# Minibinder mutations against a DUF3887 domain-containing protein

The target is a DUF3887 domain-containing protein from the FCB group.

Target sequence: MKQTIFLLSLFLLSIAGFSQTDCDSIPEKFFQIFEQKGSDAAIDYIYSTNKFIQANIQASLKVKTELKKIALLVGQYHGHELINKKNISKSYVQLYYLAKFDRQPLKFIFVLYKPDKIWQLQKLKFDDKVAIGFKEE

Starting binder: QDEEEELFEEELEEIEKEIEKNGDLFSGRRRFSVEYDLNNSSVEVSSESVEESDEENKKASKKFEEIYKKLNELFDRRMERLLAAQ

Folding the sequences together gives this model.
């Protein structure tokens, strides 16, 4: 009984690790967590994909704080859409998302890197410049 | 610590009510960008108010900026507490 529970726990941890083998799944899980658990939990998830980012607690708190403030001002989340995917190489990808909120959209940019077998976050950006990303205006 | 976080939540709830009461004040009122890059190990934040030319929009922008200032002050105090406690 005890050993069966322990083995099941190890298996669940391994499944969580598999979500990083597909770069497109990382932003999708970020937004799923954002909807289900809020912005702080979403930031915790995306930072957990890269232990070097995760170790910077001050930066994590700053990003969480800024996203939380912005999310309060723009309202309830209603989903997301992929705007563009830029494959700089097979191991370095930039993913652009529109996130839909009550009062205005936000643009999210995920820069992902695969040094070996697993994708990890290298850069996160969010801003209000959705229209600029589509066309010069 | 728990008492300070409860006070934060109470103050935040009051600001949230003010945001809801003022409706669409907030669409397009500021340009912002938040960026974290592992290579620089830093967070870059920019936020600028949008200039308004007509009087009705100036009044709405002023109300938004008052609320935005309250929000920033609340979160700045919380950030200081959380960093000091780690």
């Amino acid at each position: 009984m005890k050993q069966t529970i322990f083995l099941l726990s190890l298996f669940l941890l391994s499944i969580a690790g598999f979500s990083q083998t597909d770069c497109d799944s990382i932003p999708e899980k970020f937004f799923q967590i954002f909807e289900q658990k809020g912005s702080d939990a979403a930031i915790d998830y995306i930072y957990s994909t890269n232990k070097f980012i995760q170790a910077n607690i001050q930066a994590s708190l700053k990003v969480k704080t800024e996203l939380k403030k912005i999310a309060l001002l723009v309202g309830q989340y209603h989903g997301h859409e992929l705007i563009n995917k830029k494959n700089i190489s097979k191991s370095y990808v930039q993913l652009y998302y529109l996130a839909k909120f009550d009062r205005q959209p936000l643009k999210f940019i995920f820069v992902l890197y695969k040094p070996d077998k697993i994708w990890q976050l290298q850069k996160l950006k969010f801003d209000d410049k959705v229209a600029i990303g589509f066309k010069e205006e | 610590q728990d008492e300070e976080e409860e006070l934060f939540e109470e103050e935040l709830e009051e600001i949230e009510k003010e945001i809801e009461k003022n409706g669409d004040l907030f669409s397009g009122r500021r340009r912002f960008s938040v960026e974290y890059d592992l290579n620089n190990s830093s967070v870059e934040v920019s936020s600028e108010s949008v200039e308004e030319s007509d009087e009705e929009n100036k009044k709405a922008s002023k109300k938004f900026e008052e609320i935005y200032k309250k929000l920033n002050e609340l979160f700045d105090r919380r950030m200081e507490r959380l960093l000091a406690a780690q």

Every structure and binding outcome here is predicted from a modeled interface, not measured.

## Phe26Leu and Phe32His

Leucine in place of Phe26 and histidine in place of Phe32: a far worse predicted binder than the starting design, which remains the running best. In the binder's first helix, Leu26 only grazes the target's Leu73, where phenylalanine sits firmly. In its first strand, His32 still meets the target's Ile70 but gives up Leu106 and Asp127. Both mutations shrink a hydrophobic side chain, a plausible shared cause.

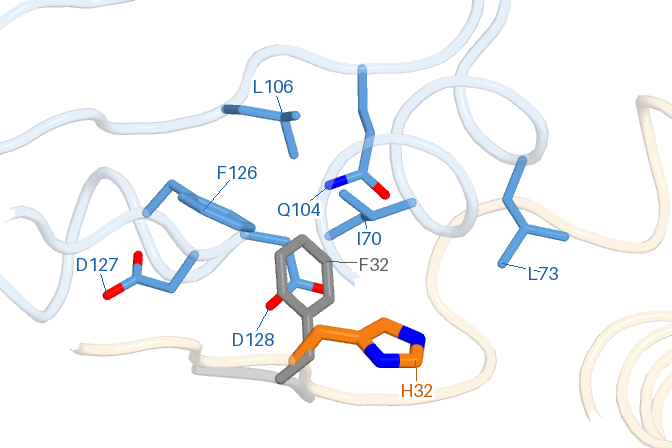
Histidine in place of Phe32 near the target's Ile70, Leu106 and Asp128, with the old side chain gray, the new one orange and target residues blue. The close-ups each come from a single predicted structure, whose polar contacts are dashed; the discussion ignores those that don't recur across predictions.

## Glu16Phe, Leu38Phe and Phe75Gln

Phenylalanine in place of both Glu16 and Leu38, with glutamine in place of Phe75, is expected to weaken the complex greatly. The original residues touch several target patches: Leu72 from the first helix, Phe52, Ile53 and Gln122 from a loop, and Thr65, Lys68, Lys69 and Leu72 from the second helix. The mutant cannot be placed reliably on the target, so contacts cannot explain the loss.

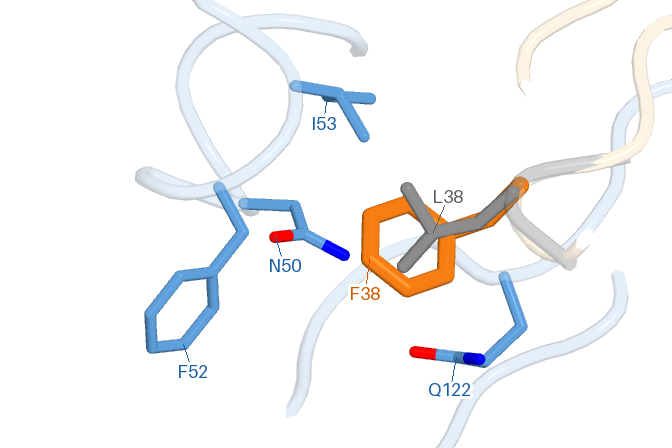
Phenylalanine in place of Leu38, with the target's Phe52, Ile53 and Gln122.

## Phe32Val and Gln86Asp

Modeling suggests that, with valine in place of Phe32 and aspartate in place of Gln86, the binder loses affinity. Val32 keeps the target's Ile70 and a backbone hydrogen bond to Asp128, but no longer reaches Leu106 or Asp127. At the binder's C-terminus, Asp86 loses a faint contact with the target's Ile57. As with histidine, position 32 may be underfilled.

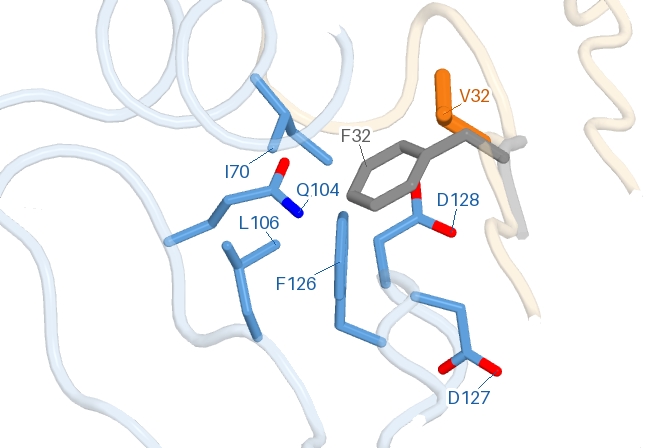
Valine in place of Phe32, with the target's Ile70, Leu106 and Asp128.

## Tyr36Gln and Met79Leu

With glutamine in place of Tyr36 and leucine in place of Met79, the binder is predicted to bind about as before, and the running best stands. Gln36 trades the target's Ile53 and Ala59 for Tyr47 while keeping the strand's backbone bond to Leu124. In the second helix, Leu79 holds the target's Leu61 and Lys62 but not Thr65. Either both mutations are tolerated or their effects cancel.

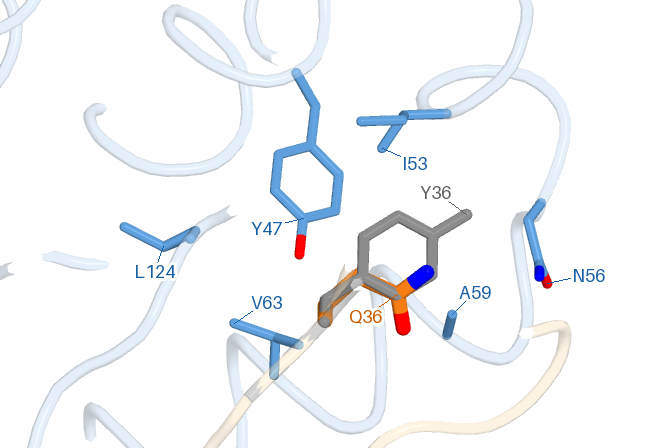
Glutamine in place of Tyr36, with the target's Tyr47, Ile53 and Ala59.

## Leu38Met and Val43Phe

Methionine in place of Leu38 and phenylalanine in place of Val43: a worse predicted binder. Met38 reproduces leucine's contacts. In the second strand, Phe43 still touches the target's Lys62 and Val63 but loses Ala59, suggesting that a ring fits less snugly against this helix. The salt bridge from binder Glu20 to target Arg103 also disappears.

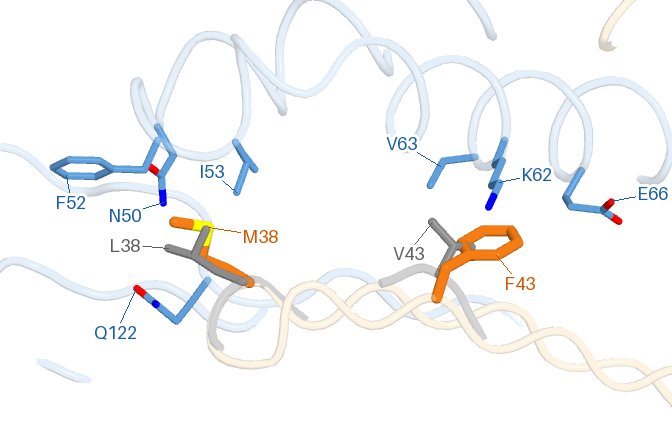
Methionine in place of Leu38 and phenylalanine in place of Val43, with the target's Ile53, Lys62 and Val63.

## Asp37Tyr and Leu82Met

Tyrosine in place of Asp37, with methionine in place of Leu82, is expected to weaken the complex. Tyr37, in the first strand, keeps the target's Lys123, and Met82, in the second helix, keeps its Leu61, so direct contacts explain little. Removing a negative charge beside lysine could contribute, as could the binder's Leu83 slipping off the target's Leu61.

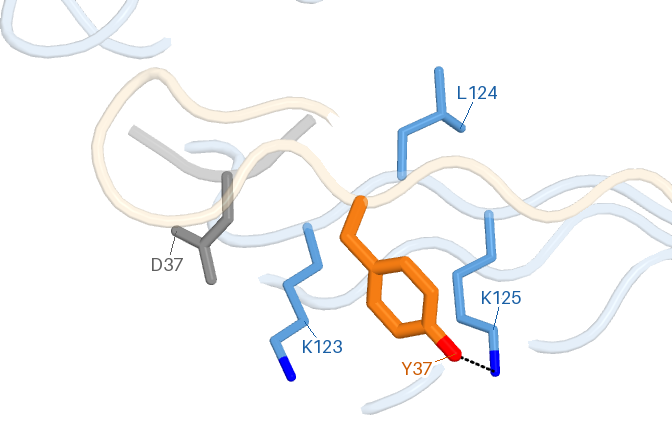
Tyrosine in place of Asp37 near the target's Lys123, with the old binder laid onto the new pose.

## Val34Trp and Met79Thr

With tryptophan in place of Val34 and threonine in place of Met79, modeling suggests a large loss of affinity. Trp34 meets the target's Glu66 and Phe126 just as valine does, gaining no partner for its bulk. The shorter, polar Thr79 keeps only the target's Leu61, leaving Lys62 and Thr65. The binder also loses its Glu20 salt bridge to the target's Arg103, hinting at a shifted fit.

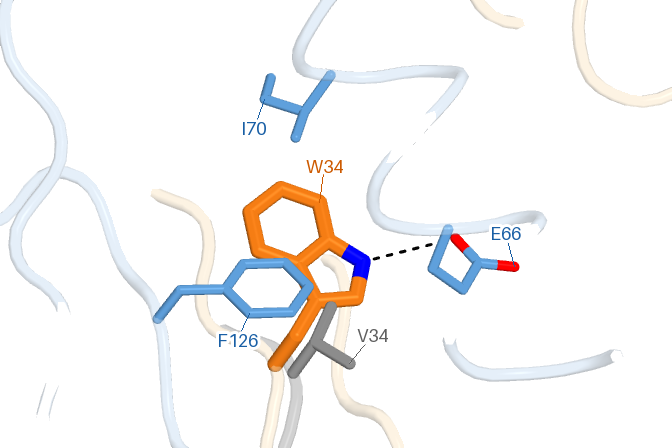
Tryptophan in place of Val34, with the target's Glu66, Ile70 and Phe126.

## Leu71Tyr and Leu82Arg

With tyrosine in place of Leu71 and arginine in place of Leu82, the binder is predicted to bind far less avidly. Both lie in the second helix. Tyr71 moves from the target's Lys69 and Leu73 to Lys68 and Leu72, while Arg82 leaves Leu61 altogether. A charged side chain is a poor partner for leucine, and the helix appears to settle differently.

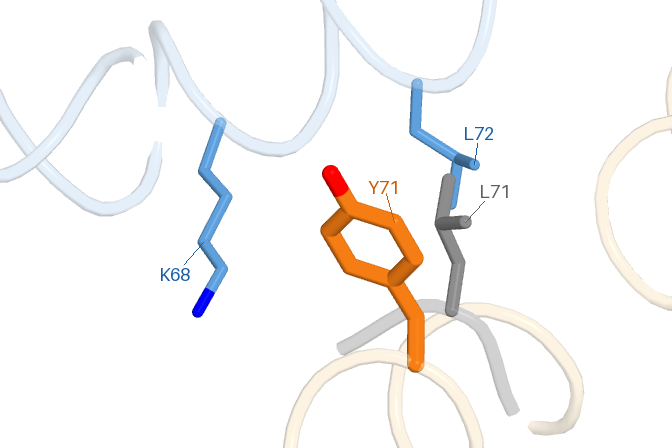
Tyrosine in place of Leu71 near the target's Lys68 and Leu72, with the old binder laid onto the new pose.

## Glu20Arg, Val34Thr and Val43Tyr

Arginine in place of Glu20, threonine in place of Val34 and tyrosine in place of Val43: a far worse predicted binder. Reversing the charge in the first helix removes the salt bridge to the target's Arg103. Thr34 loses its backbone pairing with the target's Phe126, and Tyr43 abandons Ala59, Lys62 and Val63 for Glu66. Both strands seem displaced, though no single mutation can be blamed.

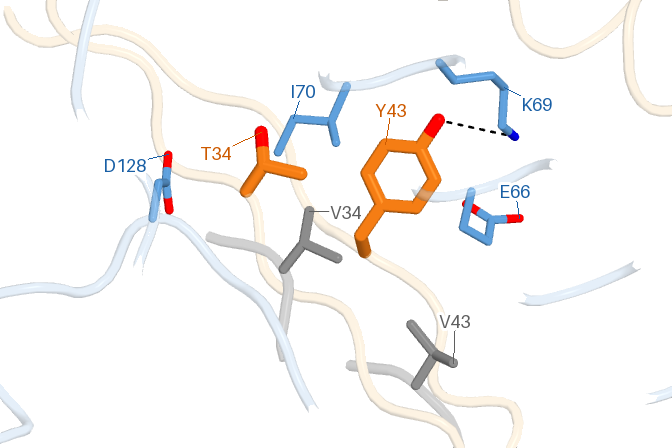
Threonine in place of Val34 and tyrosine in place of Val43 near the target's Glu66 and Ile70, with the old binder laid onto the new pose.

## Phe26His and Glu35Trp

Histidine in place of Phe26, with tryptophan in place of Glu35, is expected to weaken the complex sharply. The more polar His26 leaves the target's Leu73 and merely brushes Gln104. In the first strand, Trp35 rests on the target's Lys125 but cannot replace glutamate's salt bridge to Lys123. Both losses probably count.

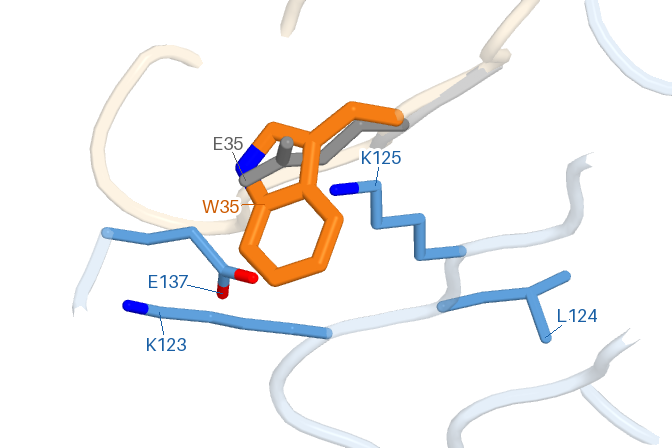
Tryptophan in place of Glu35, with the target's Lys123 and Lys125.

## Phe32Tyr and Tyr36His

Modeling suggests that, with tyrosine in place of Phe32 and histidine in place of Tyr36, the binder gains affinity, and this mutant becomes the running best. Tyr32 keeps a large ring on the target's Ile70 and reaches Leu73, though it leaves Leu106 and Asp127. His36 exchanges the target's Ile53 and Ala59 for Val63 and Tyr47, hydrogen-bonding to the latter. That bond, which glutamine does not make, may help, but the credit cannot be divided.

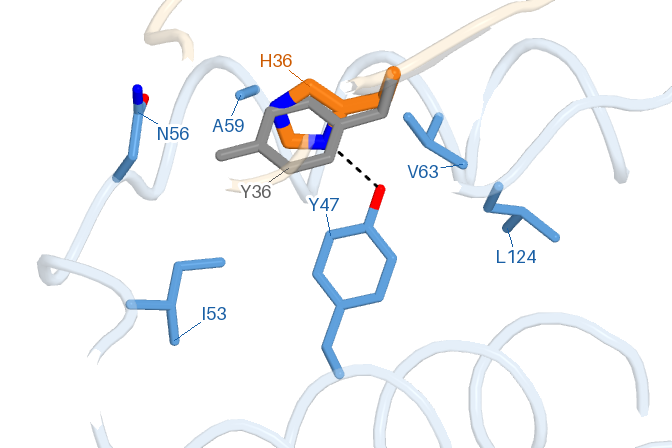
Histidine in place of Tyr36, with the target's Tyr47, Val63 and Leu124.

## Ile19Glu and Val43Ala

With glutamate in place of Ile19 and alanine in place of Val43, the binder is expected to bind far less avidly than the new running best. Glu19, in the first helix, gains a salt bridge to the target's Arg103 but brings a charge against Leu73. Ala43 keeps only the target's Lys62, losing Ala59 and Val63. Smaller and larger replacements alike lose contacts here, suggesting that valine is the size that fits.

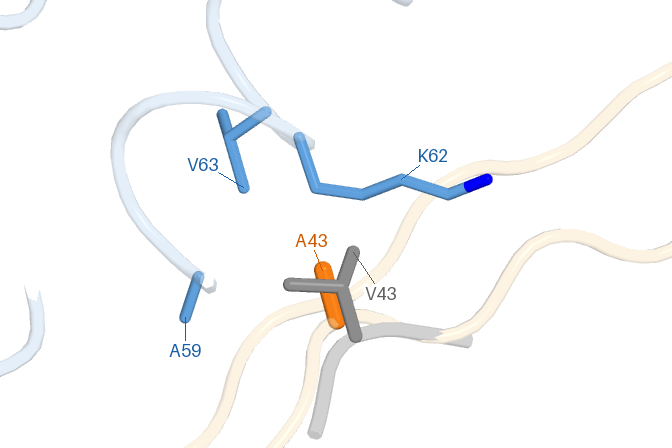
Alanine in place of Val43, with the target's Ala59, Lys62 and Val63.

## Arg31His, Leu38Phe and Phe75Ala

Histidine in place of Arg31, phenylalanine in place of Leu38 and alanine in place of Phe75: a better predicted binder, and all three mutations carry forward. In the first strand, His31 replaces a salt bridge to the target's Asp128 with a hydrogen bond. Phe38 occupies much the same site as leucine, among the target's Tyr47, Asn50, Ile53, Leu121 and Gln122.

Ala75 keeps only the target's Lys69, but the binder's Phe8 and Leu12 now reach Lys68, and its Ile15 reaches Leu72. Removing the ring may let the first helix approach. Phe38 also appears in the earlier mutant that cannot be placed, so its value may depend on its neighbors.

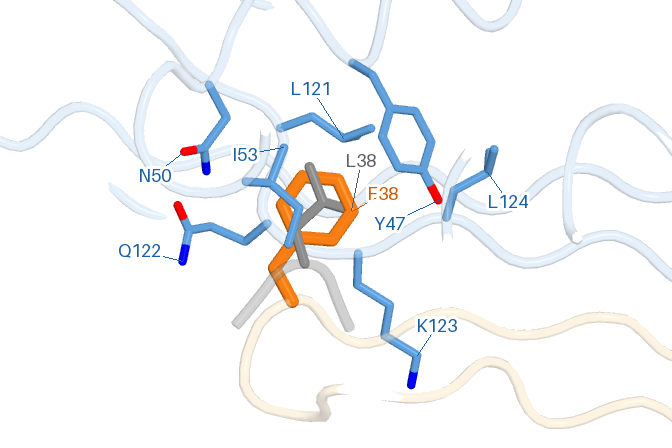
Phenylalanine in place of Leu38, with the target's Tyr47, Ile53 and Leu121.

## Phe26Glu and Leu71Ile

Glutamate in place of Phe26, with isoleucine in place of Leu71, is expected to weaken the complex relative to the running best. Ile71 retains the target's Lys69, Leu72 and Leu73, whereas Glu26 lets go of Leu73 and finds no lasting partner. Charge at this hydrophobic spot is the likelier cause, although isoleucine also suits helices less well than leucine.

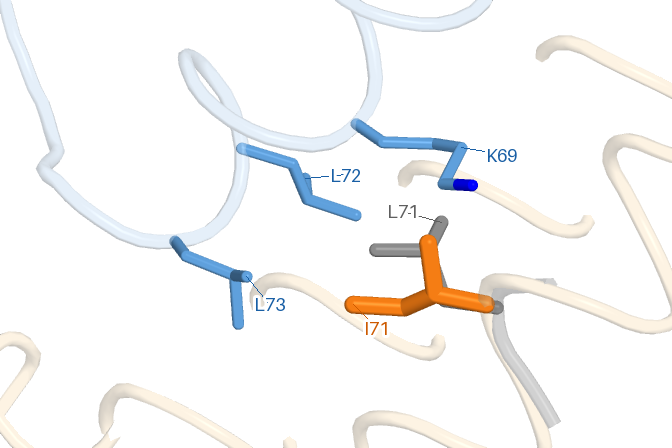
Isoleucine in place of Leu71, with the target's Lys69, Leu72 and Leu73.

## Phe26Met and Ser42Glu

With methionine in place of Phe26 and glutamate in place of Ser42, modeling suggests a gain in affinity, making this the running best. The contacts do not explain it. Met26 only skims the target's Leu73 and Arg103, and position 42, in the second strand, has no stable target partner before or after. Firm contact from position 26 thus appears dispensable in this setting.

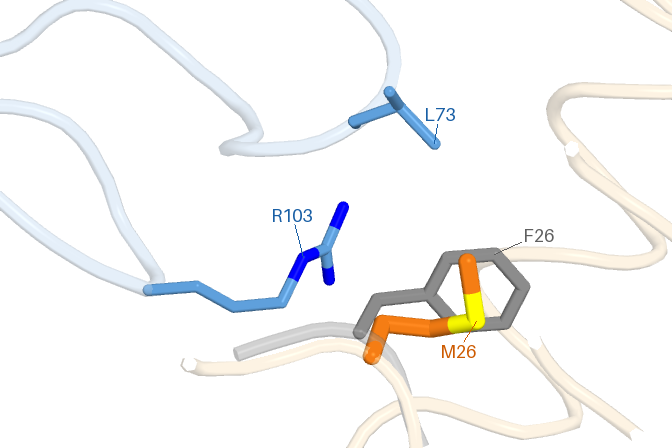
Methionine in place of Phe26, with the target's Leu73 and Arg103.

## Asp2Asn, Val45Arg and Ala85Lys

With asparagine in place of Asp2, arginine in place of Val45 and lysine in place of Ala85, the binder is predicted to bind less avidly. Helical positions 2 and 85 make no lasting target contact. In the second strand, Arg45 keeps valine's partners and adds a salt bridge to the target's Glu66, but sits close to Lys62 and Lys69. Repulsion may outweigh the bridge, especially as every mutation makes the binder more positive.

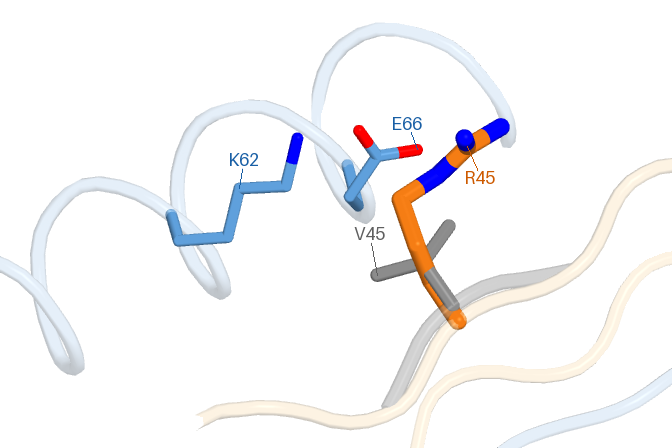
Arginine in place of Val45, with the target's Lys62 and Glu66.

## Ile19Thr, Phe64Met and Met79Ser

Threonine in place of Ile19, methionine in place of Phe64 and serine in place of Met79: a far worse predicted binder. Met64, in the second helix, still meets the target's Leu73. However, Thr19 is left with a weak hold on the target's Leu72 and Leu73, and Ser79 scarcely reaches Leu61 and Thr65. Small polar side chains probably leave both hydrophobic patches poorly covered.

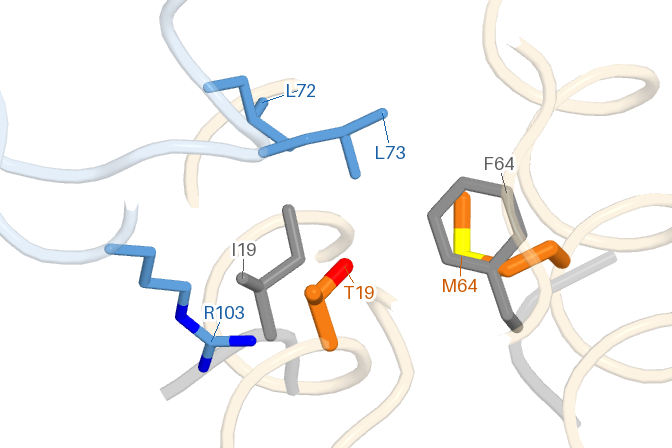
Threonine in place of Ile19 and methionine in place of Phe64, with the target's Leu72, Leu73 and Arg103.

## Glu9Ser, Ile15Ala and Arg30Val

Serine in place of Glu9, alanine in place of Ile15 and valine in place of Arg30 are together expected to weaken the complex greatly. In the first helix, Ser9 and Ala15 lose marginal contacts with the target's Lys68 and Leu72, respectively. Position 30, in the first strand, still just brushes the target's Asp128. These changes seem too small for the outcome, but the binder's Phe8, Leu71 and Ala75 also lose contacts, so its helices may shift.

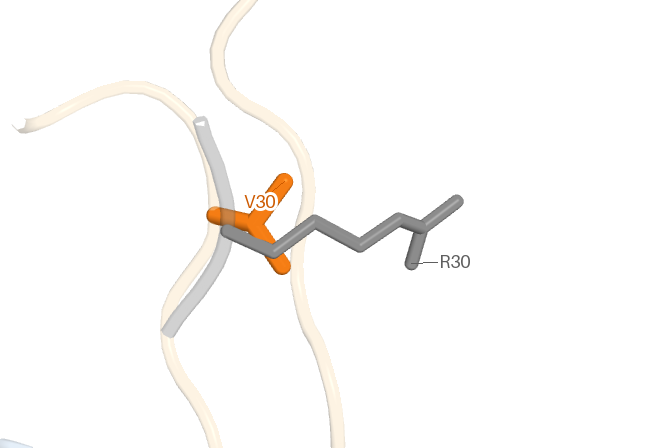
Valine in place of Arg30, with no target residue close enough to be drawn.

## The overall best design

The best design carries Met26, His31, Tyr32, His36, Phe38, Glu42 and Ala75. It is predicted to bind far better than the starting design, with a confidently modeled interface.

Final binder: QDEEEELFEEELEEIEKEIEKNGDLMSGRRHYSVEHDFNNSEVEVSSESVEESDEENKKASKKFEEIYKKLNELADRRMERLLAAQ

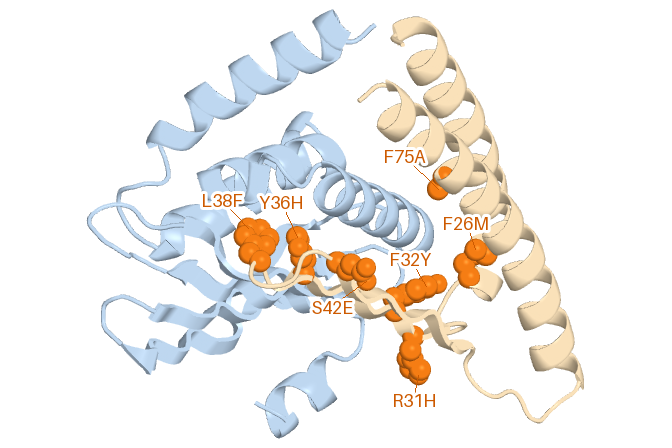
The final complex, with the target pale blue, the binder pale orange and side chains that differ from the start as orange spheres.

## What the target wants from a binder

The predictions favor a strand and loop whose positions 32, 34, 36 and 38 pair backbone to backbone with the target's Asp128, Phe126, Leu124 and Gln122. Preferred side chains are a large aromatic at 32, valine at 34, histidine at 36 to bond with the target's Tyr47, and leucine or phenylalanine at 38. Acids at 35 and 37 suit the target's Lys123 and Lys125.

Along the target's helical face, the models favor binder valines at 43 and 45, methionine or leucine at 79, and leucine at 82 beside the target's Leu61. The target's Leu72 and Leu73 are best covered by hydrophobic binder residues such as Ile19, Phe64 and Leu71. Position 75 can be small, with the first helix supplying nearby contacts.

The predictions disfavor resizing Val43, small polar residues at 79, polar or charged residues at 19 and 26, and arginine at 45 or 82. A new salt bridge does not rescue the mutants with Glu19 or Arg45. Because every mutant combines mutations, these preferences remain inferences about individual positions.